Designing a Minibinder for a Nuclear Transport Factor 2 Family Protein

A surface that mixes charged side chains, nonpolar patches and exposed backbone poses a chemical problem: a binder must fit its shape while compensating for the water displaced from its polar groups. The target here, a nuclear transport factor 2 family protein from Actinomycetes, presented such a surface. None of the designs was made or assayed, so all structures and outcomes are computed predictions.

Target sequence: MAGSAPPGAAEREVRAIHQRWAEETAAKDLDGLMAHVAEDVVSYEHAGPLGYRGIEEVREICRNGLAASPGPVAWDIPDLTVRVGGDLAVAWGLEHIRSTGADGSTAETWSRGTRVFERRDGGWAMVHQHLSFPLPS

Starting 84-residue minibinder: MKKKKVSEEELRERARKIAESVPDDLTDDEAIAYYVEEARKYLKDYPLKQPNPKFAGDPVGFAYFFIIENADAFLDALRARRRR

Here is the predicted structure of the unmutated complex.
Amino acid sequence: MAGSAPPGAAEREVRAIHQRWAEETAAKDLDGLMAHVAEDVVSYEHAGPLGYRGIEEVREICRNGLAASPGPVAWDIPDLTVRVGGDLAVAWGLEHIRSTGADGSTAETWSRGTRVFERRDGGWAMVHQHLSFPLPS
Amino acid sequence: MKKKKVSEEELRERARKIAESVPDDLTDDEAIAYYVEEARKYLKDYPLKQPNPKFAGDPVGFAYFFIIENADAFLDALRARRRR
């Protein structure tokens, strides 16, 4: 049997990262949001360029998202699924995003998110995410 | 007169033009807020072409993602301007 971490502990750690991200989004804590993102992350976002590479590009997306909601902002994945295999974990679910414009108007949407985590020296870090809306065929 | 819809590439081009009008005294975060507000105004007059309105969801929520995830065009142009 491979020397993988106990399934309960690794899953709890990945779920804790998602919980912190929800809290850090509401607090607009960009540094906190980046703490569990790998330096070499690759992100496929809903729109924009075909892909983003490296933590600095992902940081910029997150910064833009927070700044784009001058009022309260929120993100979470209410029905998060996590699967762990050795030093890799995958998490997915429907993402609930709520934002508030400068005029106080609110908006919300749902998207689909899938994230890949690797066990690294500082714990689990996100190495990839793929975010999407359903498109017509 | 009927509103013309714009593509994502046209939004990116507009983002670059918005970068030329940013007030000189704004921080990067204030500049992003400025960009978002200007892009929202633009999209009110020139709505995005959407793949299928049935799946667009909340139009404001949908536009939010396109504005944010194309902000790289704005930031690249702003940073180039500031280096001049």
């Amino acid at each position: 049997m491979a020397g993988s971490a106990p399934p309960g502990a690794a899953e709890r750690e990945v779920r804790a990262i998602h919980q912190r991200w929800a809290e850090e989004t509401a607090a607009k804590d960009l540094d906190g949001l980046m703490a569990h993102v790998a330096e070499d992350v690759v992100s496929y976002e809903h729109a924009g360029p075909l892909g983003y590479r490296g933590i600095e590009e992902v940081r910029e997306i997150c910064r833009n998202g927070l700044a784009a909601s001058p009022g309260p902002v929120a993100w979470d994945i209410p029905d998060l699924t996590v699967r762990v295999g050795g030093d890799l974990a995958v998490a997915w679910g429907l993402e609930h995003i709520r934002s508030t414009g400068a005029d106080g108007s609110t908006a919300e949407t749902w998207s689909r998110g899938t994230r890949v985590f690797e066990r690294r020296d500082g714990g689990w870090a996100m190495v990839h995410q793929h975010l999407s809306f359903p498109l017509p065929s | 007169m009927k509103k013309k819809k714009v593509s994502e590439e046209e939004l990116r081009e507009r983002a670059r033009k918005i970068a030329e009008s940013v007030p000189d005294d704004l921080t990067d975060d204030e500049a992003i807020a400025y960009y978002v507000e200007e892009a929202r105004k633009y999209l009110k007059d020139y709505p995005l072409k959407q793949p299928n309105p049935k799946f667009a969801g909340d139009p404001v929520g949908f536009a939010y993602f396109f504005i944010i995830e194309n902000a790289d065009a704005f930031l690249d142009a702003l940073r180039a301007r500031r280096r001049r």

The binder met the target mainly through its second and third helices and the loop between them. Each round introduced substitutions into the best design so far, called the reference, and they were carried forward only if the variant surpassed it.

Round 1 introduced V36A and F65K, and predicted affinity decreased relative to the starting design. In helix 2, Val36 had rested on target Ala68, while Phe65 in helix 3 had nestled among target His46, Ile97, Thr109 and Phe133. The variant could not be placed reliably. Burying a charged lysine in the ring's place was a plausible cost, although the two substitutions were not separated.

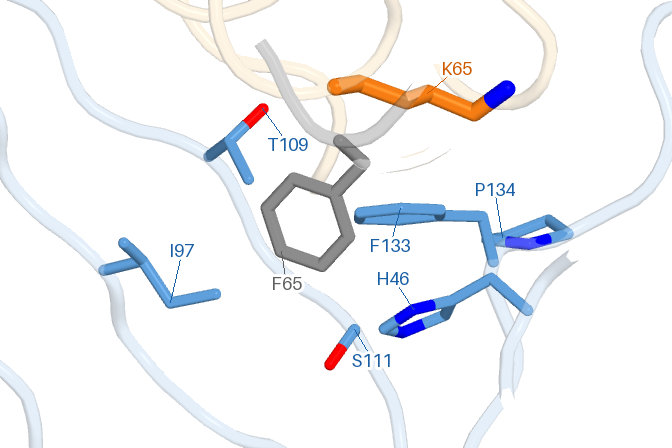
F65K is shown with the old side chain in gray, the new one in orange, and target residues including His46, Ile97, Thr109 and Phe133 in blue. Throughout, dashed lines are the polar contacts of just the one model drawn; the text goes by what most predictions agree on, which may be fewer bonds.

In round 2, the variant with D28Y, Q50R, A56R and Y64F was predicted to bind better than the reference. In helix 2, Asp28 had only grazed target Arg63, whereas the longer Tyr28 lay against Arg63 and Asn64 and hydrogen-bonded to Glu60 and Asn64. In the loop, two previously unengaged positions reached the target: Arg50 brushed Pro136 and Ser137, and Arg56 leaned on Trp110 and paired with its backbone.

In helix 3, Phe64 lost the tyrosine's hydrogen bond to the target Gly65 backbone but stayed against Ala68 and Ser99. Binder Phe55 also gained contact with target Phe133. The broader interface probably explained the gain, and all four substitutions entered the reference.

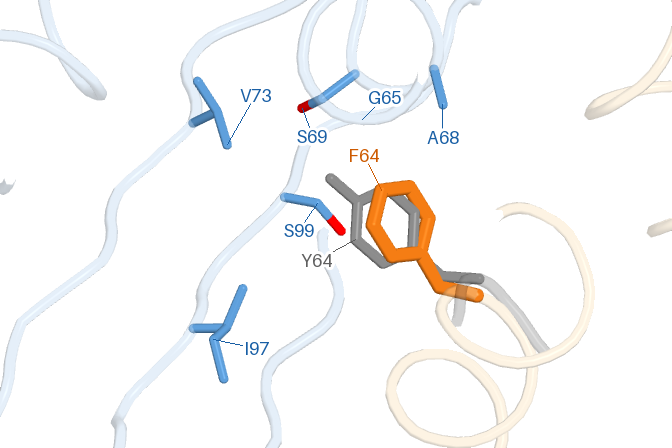
Y64F is shown near target Gly65, Ala68 and Ser99.

The computed effect of R56S and A71G in round 3 was to reduce binding. Ser56 kept neither the packing nor the backbone hydrogen bond with target Trp110, and Gly71 in helix 3 lost a faint contact with target Asn64. The long arginine may have helped hold the two backbones together, and glycine may also have destabilized the helix.

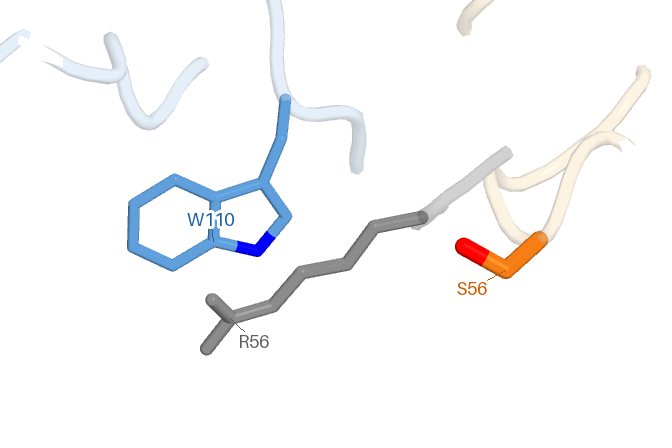
R56S is shown beside target Trp110.

With D58F and F65S present in round 4, the binder's modelled hold loosened greatly. Loop residue Asp58 had hydrogen-bonded to the backbone of target Glu108, partly through a side chain whose polarity phenylalanine lacks. Serine, in turn, was probably too small to fill the space Phe65 had occupied beside target Ile97 and Phe133. No dependable model of the complex emerged.

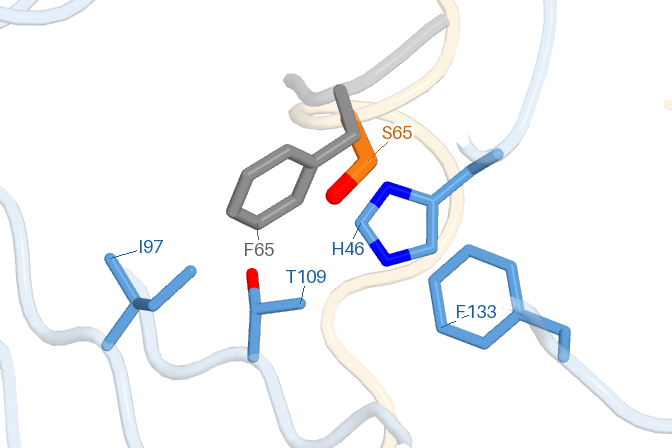
F65S is shown among target His46, Ile97, Thr109 and Phe133.

The round 5 variant, carrying Y28D, F64L, E69S and N70L, was expected to bind more weakly than the reference. Asp28 lost the tyrosine's hydrogen bonds, and Leu64 only skimmed target Ser99 and Ala107. Glu69 in helix 3 had hydrogen-bonded to target His46, Ala47 and Tyr52, but Ser69 merely rested on Ala47. Leu70 lost the asparagine's light contact with target Ala47 and Gly48. Shorter reach at several positions was a likely cause.

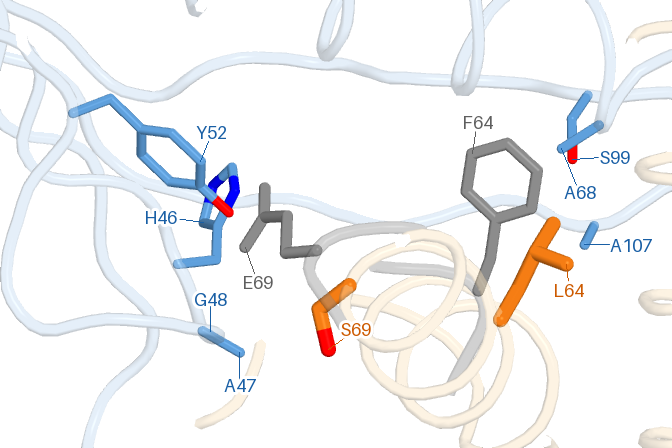
E69S and F64L are shown with target His46, Ala47, Tyr52, Ala68 and Ser99.

Following R56N and D72V in round 6, predicted affinity decreased sharply. Arg56 had engaged target Trp110, and Asp72 in helix 3 had lain against target Pro49. Either contact may have suffered, but the variant's placement was too uncertain to tell.

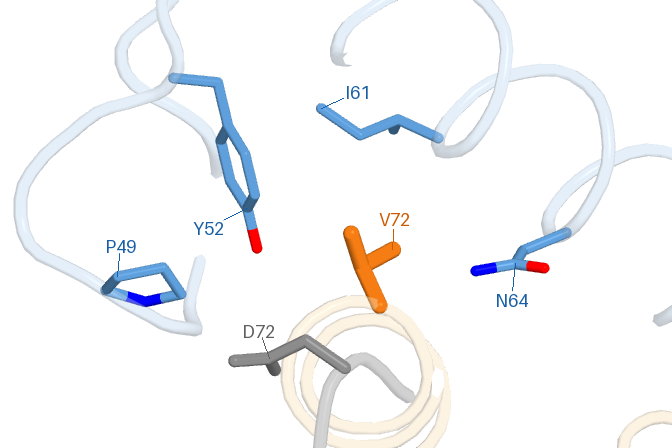
D72V is shown near target Pro49, Tyr52, Ile61 and Asn64.

Round 7 paired Y28D with R56T, and according to the prediction this variant bound worse than the reference. Neither new residue kept a steady contact, and binder Asp58 lost a hydrogen bond to the target Glu108 backbone. The short side chains apparently could not reach target Arg63, Asn64 and Trp110 as tyrosine and arginine had.

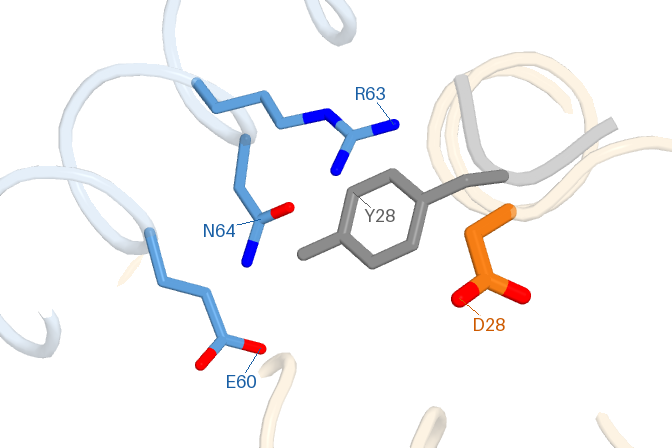
Y28D is shown beside target Glu60, Arg63 and Asn64.

In round 8, E69R and L75D greatly reduced computed binding. Glu69 had fitted against the target loop from Glu45 to Ala47, and Leu75, farther along helix 3, had touched target Glu60. Arginine might seem a good partner for Glu45, but it may have been too bulky, while Asp75 may have repelled Glu60. No trustworthy structure was available to settle the matter.

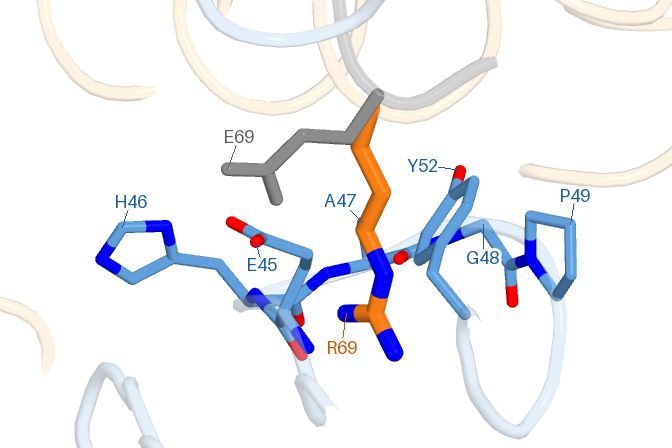
E69R, overlaid on the earlier design's pose, is shown with target Glu45, His46, Ala47 and Tyr52.

Once D29F and R40S were introduced in round 9, the predicted hold loosened severely. Both lay in helix 2, where Asp29 had formed a salt bridge with target Arg63 and touched Ala67, and Arg40 had brushed target Gly101 and Ser105. The variant had no well-defined position on the target, and loss of the charge pair was a reasonable suspect.

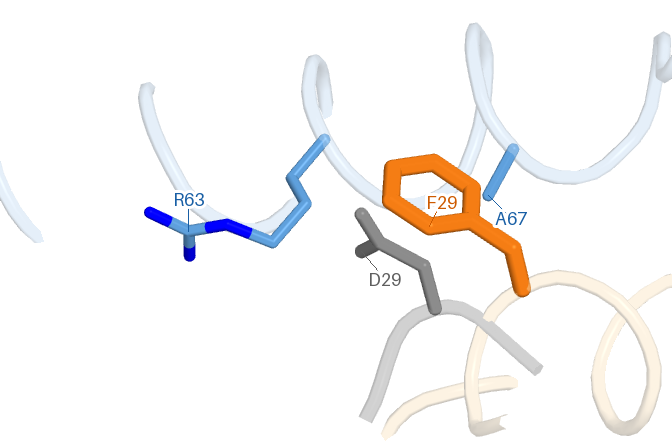
D29F is shown beside target Arg63 and Ala67.

Round 10 combined Y28D with G61P, giving a variant expected to bind much more weakly. Besides removing the tyrosine that had engaged target Glu60, Arg63 and Asn64, it replaced a helix 3 glycine lying close to target Ala107 through Thr109. Proline's rigid ring may have crowded that strand, though the complex could not be modelled with confidence.

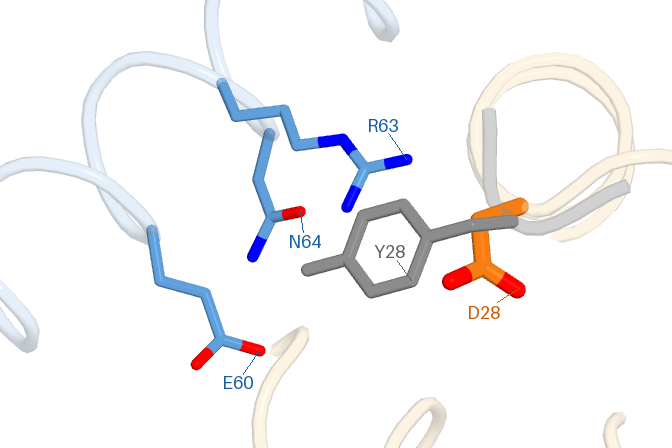
Y28D is shown with target Glu60, Arg63 and Asn64.

After D25G and K54S in round 11, predicted affinity increased. Neither loop position had made a steady contact before; Gly25 still made none, and Ser54 only grazed target Pro134. Nearby, binder Arg56 gained a backbone hydrogen bond to target Thr109, and Asp58 settled against target Ala107. The loop may have seated better, but the substituted residues' own contacts did not explain the gain. Both substitutions joined the reference.

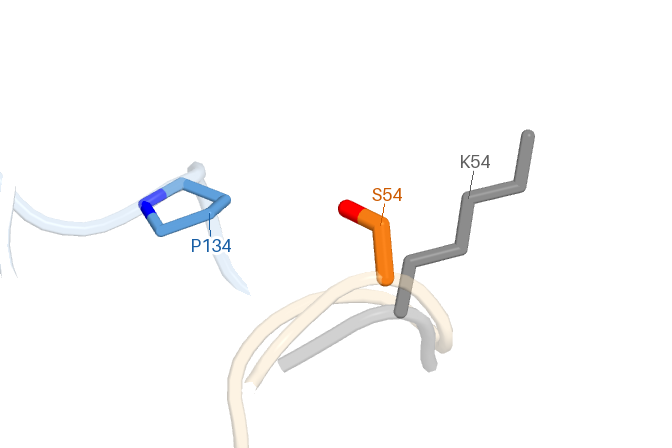
K54S is shown beside target Pro134.

The round 12 variant, with Y28D, R56T, E69G and N70L, was predicted to bind far worse than the reference. Positions 28, 56 and 70 disengaged, and Gly69 kept only glancing contacts with the target loop around Ala47. Hydrogen bonds thus disappeared from a helix, a strand and a loop of the target at once, which probably accounted for the size of the decline.

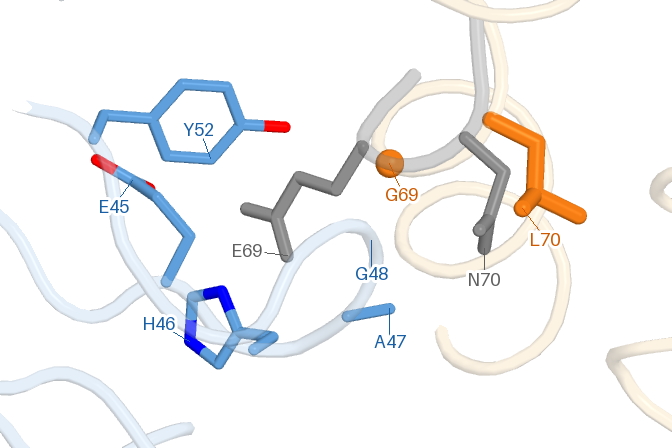
E69G and N70L are shown with target Glu45, His46, Ala47, Gly48 and Tyr52.

In round 13, the effect of D29L and R79P was to reduce modelled binding steeply. Asp29 had formed a salt bridge with target Arg63, and Arg79 in helix 3 another with target Glu60. Neither replacement could pair with a charge, and proline may also have distorted the helix. The variant's orientation remained unresolved.

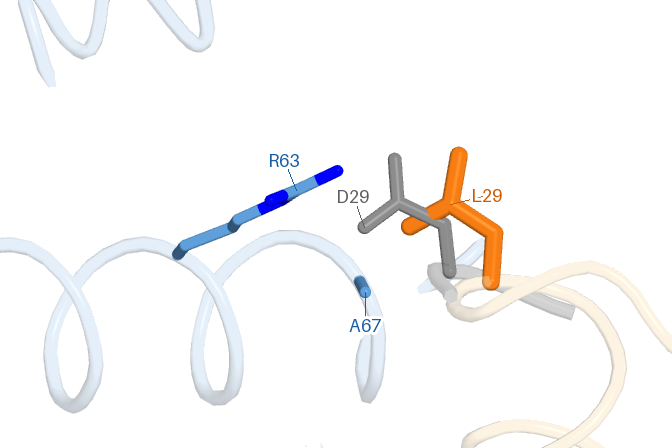
D29L, overlaid on the earlier design's pose, is shown with target Arg63 and Ala67.

With V36A and E69Q present in round 14, the predicted hold tightened greatly. Glu69 had placed its negative charge beside that of target Glu45. Gln69, similar in size but neutral, hydrogen-bonded to Glu45 and kept the bonds to the backbone of target His46 and Ala47. Ala36 rested on target Ala68 as valine had.

Relief of charge repulsion was the likeliest explanation, though E69Q was not tried alone. The gain came despite lost contacts, including the salt bridge from Arg79 to target Glu60. Both substitutions were carried forward, and the tolerance of Ala36 suggested that F65K had been the liability in round 1.

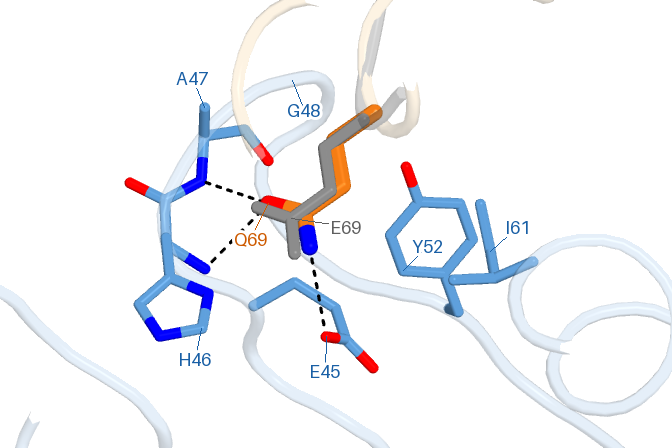
E69Q is shown with target Glu45, His46, Ala47 and Tyr52.

Round 15 introduced I32T and R40K, and the variant was expected to bind far more weakly than the reference. In helix 2, Ile32 had covered target Asn64, Ala67 and Ala68, and Arg40 had by now formed a hydrogen bond to the Ala68 backbone. No reliable complex was obtained. Threonine offers less nonpolar surface and lysine fewer hydrogen-bonding options, so either modest change could have mattered.

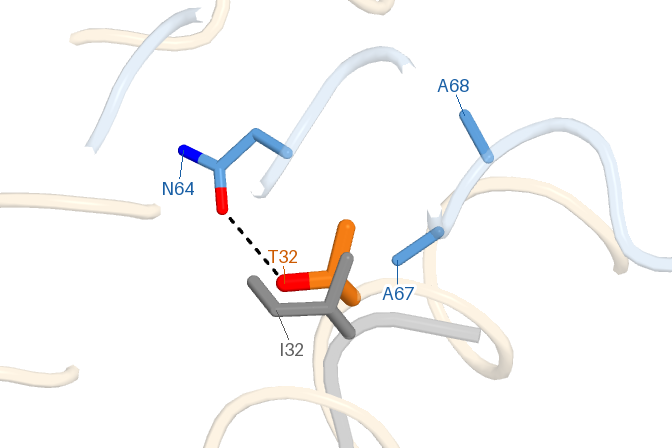
I32T is shown against target Asn64, Ala67 and Ala68.

Following K49R and L75S in round 16, computed affinity decreased sharply. Loop residue Lys49 had lain against target Pro136, but Arg49 did not, and Ser75 lost the leucine's faint contact with target Glu60. Binder Glu8, Pro51 and Phe66 also lost contacts with target Gly48, Pro134 and Ala47, respectively, although the Arg79 salt bridge returned. Such scattered changes suggested a shift in how the binder sat.

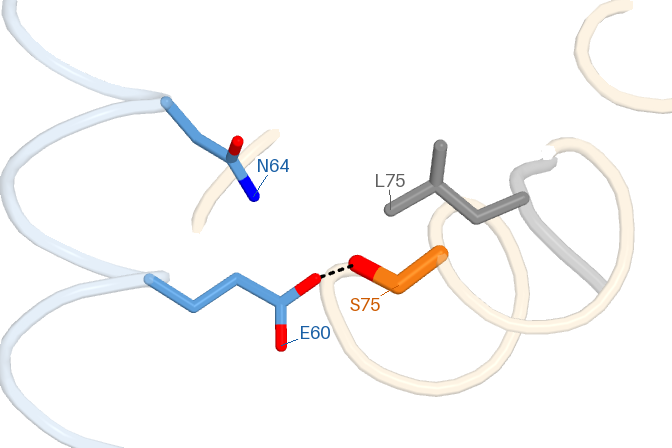
L75S is shown near target Glu60 and Asn64.

The best design was therefore that of round 14, with a confidently modelled interface and far better predicted binding than the start. It carried D25G, D28Y, V36A, Q50R, K54S, A56R, Y64F and E69Q.

Final sequence: MKKKKVSEEELRERARKIAESVPDGLTYDEAIAYYAEEARKYLKDYPLKRPNPSFRGDPVGFAFFFIIQNADAFLDALRARRRR

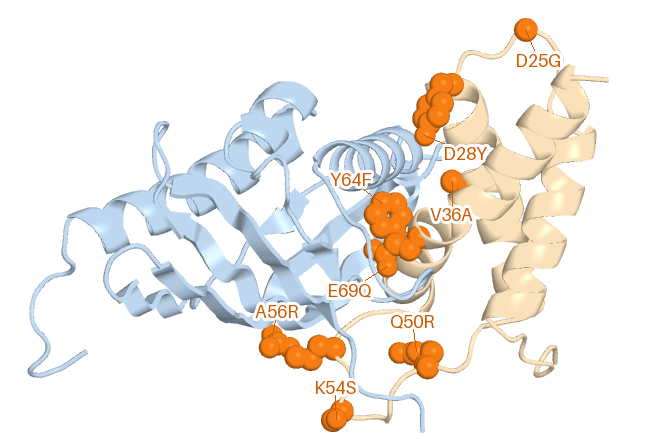
The whole final complex is shown with the target in pale blue, the binder in pale orange, and side chains that differ from the start as orange spheres.

Because substitutions always came in groups, the preferences of single positions remained inferences. In helix 3, the predictions favored aromatic rings, with Phe65 among target His46, Ile97, Thr109 and Phe133, and Phe64 against target Ala68 and Ser99. They also favored a neutral amide at position 69, able to hydrogen-bond to both target Glu45 and the adjacent backbone.

Along the target helix from Glu60 to Ala68, the favored binder offered a hydrogen-bonding aromatic at 28, an acid at 29, a sizeable nonpolar side chain at 32 and arginine at 40. Its loop held the target strand from Ala107 to Trp110 through Arg56 and Asp58, and met target Pro136 through Lys49. The predictions argued against shortening these side chains, placing a lysine or serine at 65, setting an acid beside target Glu45, or putting proline into helix 3.